The starting design was a 122-residue nanobody that lay across strands and adjoining loops of a bacterial DUF1934 domain-containing protein. All structures and binding effects described here were predicted by computation, not measured in the laboratory.

Target sequence: MKMGGIEIYRNIYIKEQQWINRLMDVEFRGRDILLKQFSKAKIIYKQEYAFISLKFKIEGEIEPYPYRVRVPVEMRAFQTSTAPIVFLLHVVNGVIDELEIITADLTQIDADSIKLEKVEYEVNQEVVVKK

Starting design: EVQVVESGGGLVQPGGSLRLSCAASGFTFSTDLLLLGWYRQAPGNQHERVAIINSAGRTIYPDSVKGRFTISRDNAKNTGYLQMNSLKSEDTAVYYCATLVNRPGYGIRTYWGQGTQVTVSS

Predicted structure:
Amino acid sequence: MKMGGIEIYRNIYIKEQQWINRLMDVEFRGRDILLKQFSKAKIIYKQEYAFISLKFKIEGEIEPYPYRVRVPVEMRAFQTSTAPIVFLLHVVNGVIDELEIITADLTQIDADSIKLEKVEYEVNQEVVVKK
Amino acid sequence: EVQVVESGGGLVQPGGSLRLSCAASGFTFSTDLLLLGWYRQAPGNQHERVAIINSAGRTIYPDSVKGRFTISRDNAKNTGYLQMNSLKSEDTAVYYCATLVNRPGYGIRTYWGQGTQVTVSS
């Protein structure tokens, strides 16, 4: 049972920063704006069976992401013996809102076991760098 | 061509019920659908995942909706559903359907609908 309480934002830990860095290691329009937002962000971490949520709060002035896309980038991280893990970055009103991390088959996620060596990216078509 | 379209939103009184539908074309639930999820975005930039179902029928809900919302899928109709009961004013939001799909030749892709408005107001 959960009682009402104060949500407390904390600094991003090294493991979580590694997740963010890997996700952002793909070219898309406005990526540097979002990276600057991450550098000023604190998080609330939650884990529920099949998913992990990093809910962001930006401290200080915010340069808004100028594209109207809810999920500019997705990443799928392939594991050796379990289903891929899907990373979804949610941007709301130009500001990073949540990094959602979900097993593709809704099996229990083990945050300490996530492998990032083999990934595929999906960039929203509205922010693909055309070349 | 893949399409995912939500329907069934509307205005409802507190304590009421609505059923949202997520109709898909361009892929087949029974062979291609890995996950079906419902997300909502409320006023004030609140974003929340409210239900997910996998291909085997396993479901996960956050505490905010557990016991009130039920996600389901009908493979024959290529359609997912969100049954929302005992609605509260804080359930007011735009609801989005998301599908994680594995089609031959396309790899794993996510397809999102445009959203449907649910308003709970007396």
């Amino acid at each position: 049972m959960k009682m009402g309480g104060i949500e407390i934002y904390r600094n991003i830990y090294i493991k979580e920063q590694q997740w963010i860095n890997r996700l952002m290691d793909v070219e898309f329009r406005g990526r540097d704006i979002l990276l600057k937002q991450f550098s000023k962000a604190k998080i609330i971490y939650k884990q529920e069976y099949a998913f992990i949520s990093l809910k962001f709060k930006i401290e200080g002035e915010i340069e808004p992401y100028p594209y109207r896309v809810r999920v500019p980038v997705e990443m799928r991280a392939f594991q050796t013996s379990t289903a891929p893990i899907v990373f979804l970055l949610h941007v709301v009103n130009g500001v990073i809102d949540e990094l959602e991390i979900i097993t593709a088959d809704l099996t229990q996620i083990d945050a300490d076991s996530i492998k990032l060596e083999k990934v595929e990216y999906e960039v929203n078509q509205e922010v693909v760098v055309k070349k | 061509e893949v399409q995912v379209v939500e329907s069934g939103g509307g205005l409802v009184q507190p304590g009421g019920s609505l059923r949202l539908s997520c109709a898909a074309s361009g892929f087949t639930f029974s062979t291609d659908l890995l996950l079906l999820g419902w997300y909502r975005q409320a006023p004030g930039n609140q974003h929340e995942r409210v239900a997910i179902i996998n291909s085997a029928g396993r479901t996960i809900y956050p505490d905010s909706v557990k016991g009130r919302f039920t996600i389901s899928r009908d493979n024959a109709k290529n359609t997912g559903y969100l049954q929302m009961n005992s609605l509260k004013s804080e359930d007011t939001a735009v609801y989005y359907c998301a599908t994680l799909v594995n089609r031959p030749g396309y790899g794993i892709r996510t397809y999102w609908g445009q959203g449907t408005q649910v308003t709970v107001s007396s």

Residues were numbered sequentially along each chain, not by an antibody scheme. Binder L35 in CDR1 and I52, N54 and I60 in CDR2 gathered around the target's A104–L106 loop. Framework residues Y39, H47 and R49 met target H90, E98 and E100, while CDR3 reached target E74, R76 and E122. Each candidate was made from the best design so far, termed the parent sequence.

Benchmarked against the starting design, the L34G/Y106V candidate ranked higher for predicted binding. Binder position 34 only grazed target A104 as either leucine or glycine, and position 106 in CDR3 made no lasting contact before or after. The contacts did not explain the gain. Both edits were carried forward.

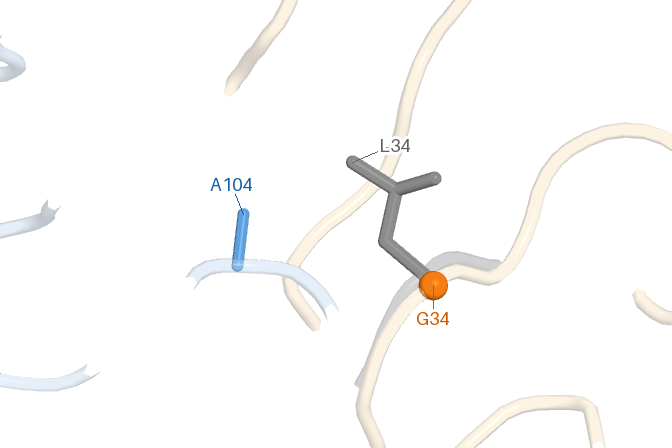
L34G is shown beside target A104, with the old side chain in gray, the new residue in orange and the target in blue. These views use one predicted model apiece and draw its polar contacts as dashes; only those that persist from model to model count as bonds in the text.

Incorporating N54I and I60Y was predicted to reduce affinity sharply. Binder N54 had hydrogen-bonded to the backbone of target D105, and both original residues had rested against target L106. The candidate could not be placed reliably. Isoleucine cannot form that side-chain bond and tyrosine needs more room, so either edit may have contributed.

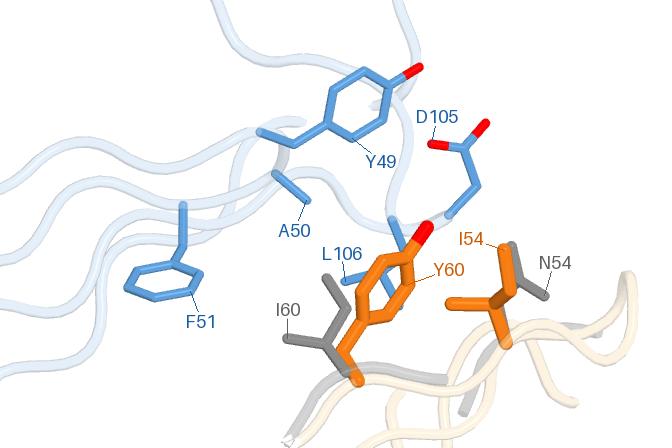
I60Y and N54I are laid onto the parent's pose near target F51, D105 and L106.

For modelled binding to the target, N54L with R58V was strongly detrimental. The edits removed the amide that bonded to target D105 and the long CDR2 side chain that lay against target Y49. No dependable pose emerged, leaving the lost hydrogen bond a plausible but unproven cause.

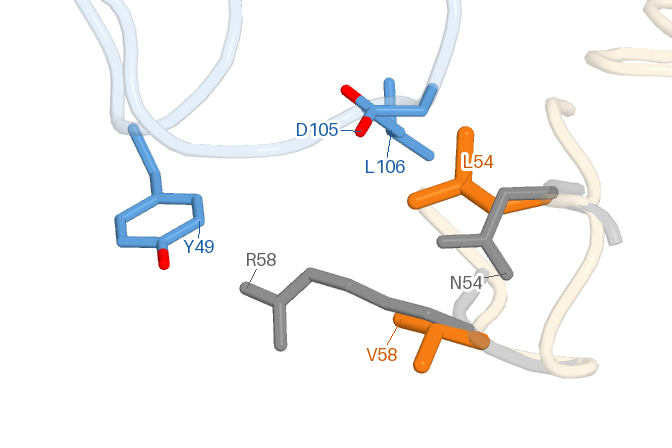
N54L and R58V are laid onto the parent's pose near target Y49, D105 and L106.

Versus the parent sequence, I60V with R109P was predicted to bind far worse. Binder I60 had contacted target L106. Binder R109, initially salt-bridged to target E122, sat near the like-charged target R76 in the parent. The new pose was uncertain, but shorter reach at position 60 or a proline constraint on CDR3 may have outweighed any relief of repulsion.

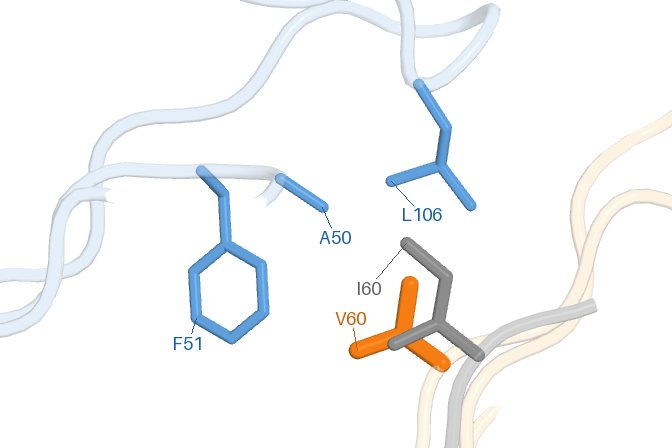
I60V is shown with target A50, F51 and L106.

In essence, I52F with N54Y pushed computed binding steeply downward. Both original CDR2 residues had leaned on target L106, with N54 also bonding to the target backbone. No reliable arrangement was found, possibly because two aromatic rings crowded a site that had fitted smaller side chains.

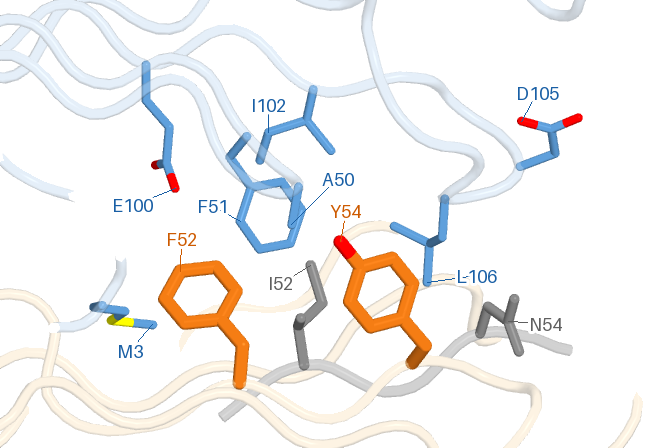
N54Y and I52F are shown with target residues including F51, I102, D105 and L106.

Set against the parent sequence, the L35K/I108W candidate ranked far lower for predicted binding. Binder L35 had nestled against target A104, D105 and L106, while binder I108 touched target P84 and held target R76 through a backbone hydrogen bond. The candidate's placement was unresolved. Burying a lysine charge or accommodating tryptophan could each have been costly.

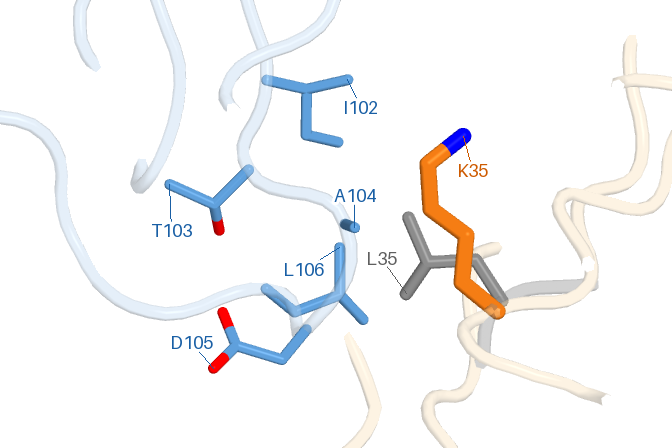
L35K is shown with target residues I102 through L106.

Introducing I60W and R109Y was expected to lower affinity greatly. Aromatic rings replaced the isoleucine against target L106 and the arginine near target R76, and no trustworthy pose resulted. Removing the like charge again failed to yield a net gain, although the two edits' effects could not be separated.

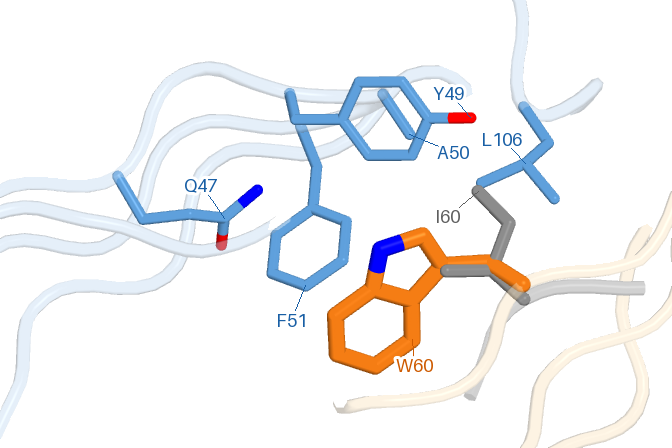
I60W is shown with target Q47, Y49, A50, F51 and L106.

For predicted binding, R58V with T110R was highly unfavorable. Binder V58 lost contact with target Y49. Binder T110 had hydrogen-bonded to target E74, whereas arginine lay against target L88 and formed a salt bridge with target E100. Binder L35, Y39 and I60 also lost contacts, suggesting that the new charge pair came at the expense of the wider fit.

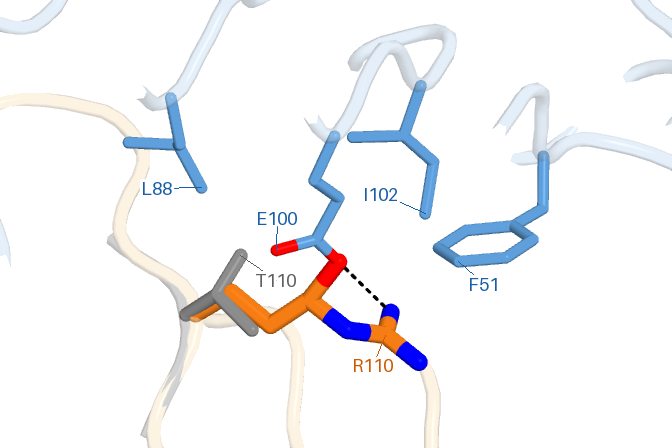
T110R is shown near target F51, L88, E100 and I102, with the old binder laid onto the new pose.

Relative to the parent sequence, G34K with I108P bound far worse in the computation. Binder G34 had only skimmed target A104, but I108 had made a backbone hydrogen bond to target R76. Proline restricts the backbone and lacks an amide hydrogen, so it may have disrupted that link. Without a reliable pose, the lysine remained a possible cause too.

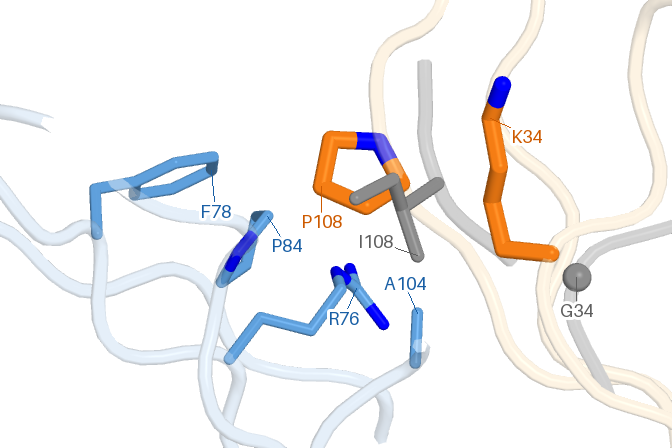
I108P and G34K are shown with target R76, F78, P84 and A104.

Taken together, S55A and R58L pushed predicted binding upward. Binder position 55 had no stable target contact in either form, and position 58 exchanged its contact with target Y49 for a glancing one with target L106. Elsewhere, binder L33 settled against target A104 and binder I60 against target F51, so the benefit may have been indirect. Both edits entered the parent sequence.

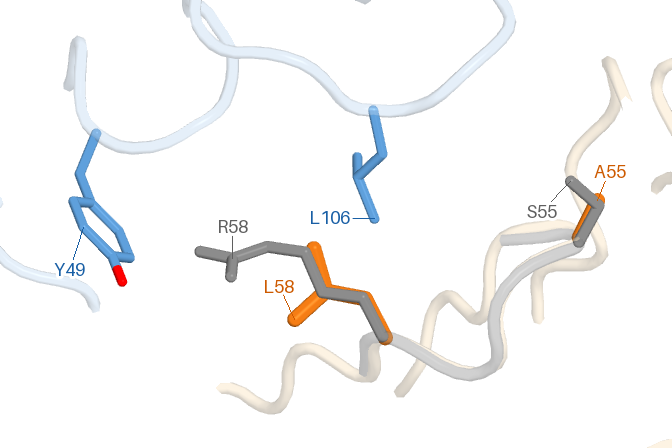
R58L and S55A are shown with target Y49 and L106.

Benchmarked against this new parent sequence, the T28S/G34L candidate ranked higher for computed binding. Position 28 in CDR1 made no persistent contact either way. Binder G34 had by then acquired a backbone hydrogen bond with target A104, which the restored leucine merely brushed. Binder L33 also lost its contact there, while framework Q41 gained one with target V92. These shifts did not clearly explain the gain. Both edits were kept.

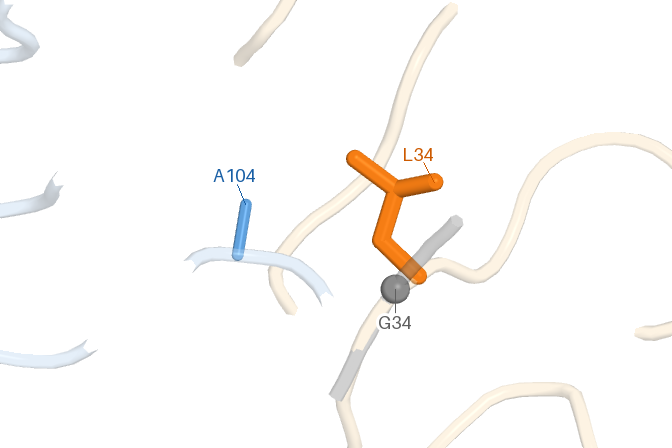
G34L is shown beside target A104.

Incorporating R109W and T110R was predicted to weaken affinity substantially. The edits removed a positive charge near target R76 but introduced another in place of the threonine that bonded to target E74 and, through its backbone, target E122. The complex could not be modelled with confidence, and loss of that small polar anchor was one possible reason.

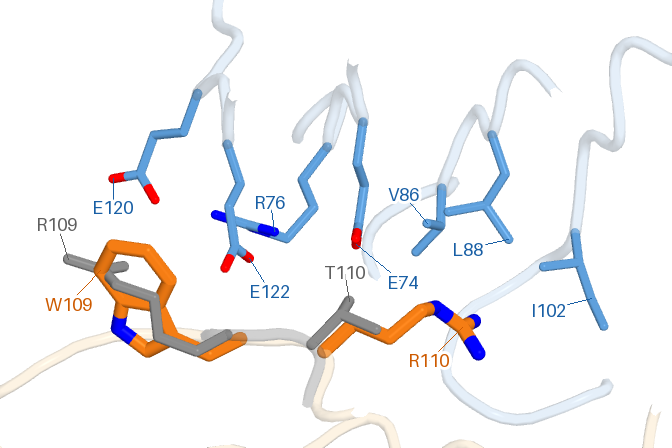
T110R and R109W are shown with target residues including E74, R76, L88 and E122.

For computed binding to the target, I108W with T110Q was markedly detrimental. Tryptophan spread across target R76, P84 and A104 but lacked the earlier backbone hydrogen bond. Glutamine scarcely reached target E74 and L88, losing the threonine's bonds. The pose shifted, and binder N45 lost its hydrogen bond to target N93. Broader packing apparently did not compensate.

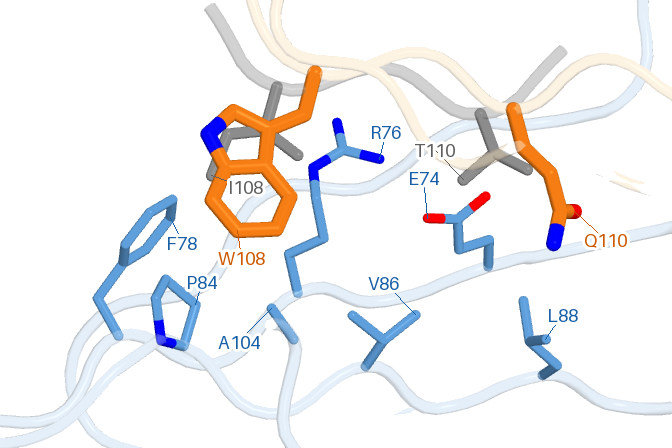
I108W and T110Q are shown with target residues including E74, R76, P84, L88 and A104.

Versus the parent sequence, L34M with N54V was expected to bind much worse. Methionine made fuller contact with target A104, and valine lay against target D105 and L106 without asparagine's hydrogen bond. Gains elsewhere included a salt bridge from binder R49 to target E98, but binder L35 lost contact with target D105 and L106. A looser grip on this loop may have dominated.

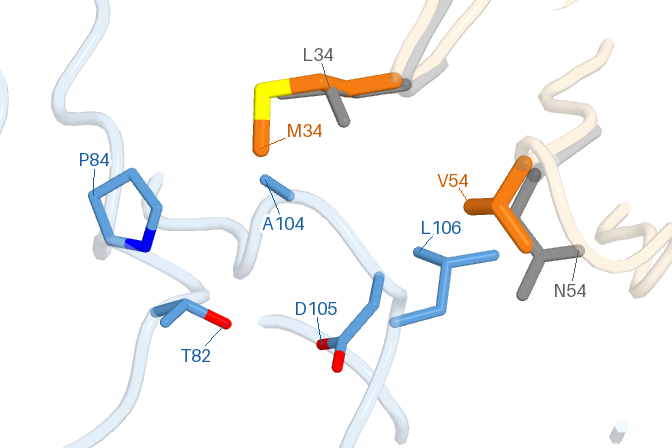
N54V and L34M are shown with target T82, P84, A104, D105 and L106.

In short, I53F with T110L drove predicted binding far downward. Binder position 53 stayed in marginal contact with target L106. Leucine at position 110 rested on target E74 and L88 but lost the hydrogen bonds to target E74 and E122, a plausible source of the decline. Binder W112 gained contact with target H90, while binder I60 parted from target L106.

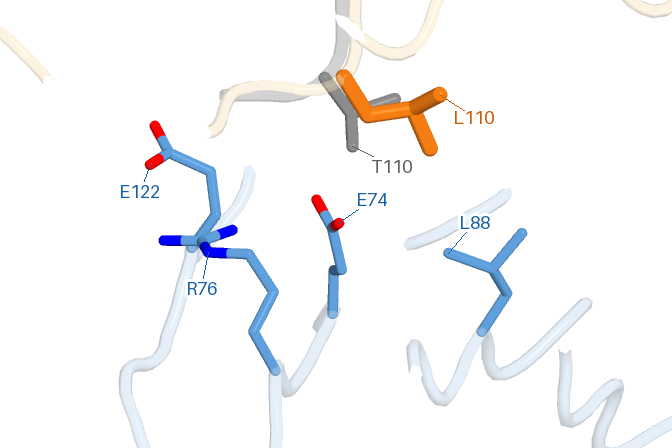
T110L is shown with target E74, R76, L88 and E122.

The best design overall was the T28S/G34L candidate, which differed from the start by T28S, S55A, R58L and Y106V. It ranked far above the start for predicted binding, and its interface was modelled confidently.

Final design: EVQVVESGGGLVQPGGSLRLSCAASGFSFSTDLLLLGWYRQAPGNQHERVAIINAAGLTIYPDSVKGRFTISRDNAKNTGYLQMNSLKSEDTAVYYCATLVNRPGVGIRTYWGQGTQVTVSS

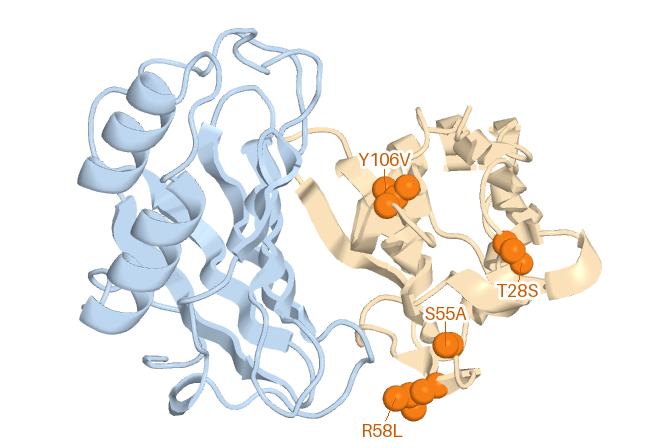
The final complex is shown with the target in pale blue, the binder in pale orange and side chains that differ from the start as orange spheres.

The predictions favored preserving the interface core. Around the target's A104–L106 loop and nearby F51 and V86, this meant medium-sized aliphatic side chains at binder L35, I52, I60 and L100, plus the hydrogen-bonding amide of N54. In CDR3, it meant an I108 backbone able to bond to target R76 and a small hydroxyl-bearing T110 facing target E74. Framework Y39, N45, H47 and R49 supplied polar partners for target H90, N93, E98 and E100, and aromatic Y96 and W112 covered target R70 and V71, although none of these was varied.

Candidates fared poorly when they made binder position 54 hydrophobic, enlarged 110, resized 52 or 60, charged 35, or put proline or an aromatic ring at 108 or 109, even where new contacts formed. Because edits came in pairs, these single-position preferences remained inferences. The predicted gains came from peripheral positions with little direct contact, where the lasting edits all made side chains smaller.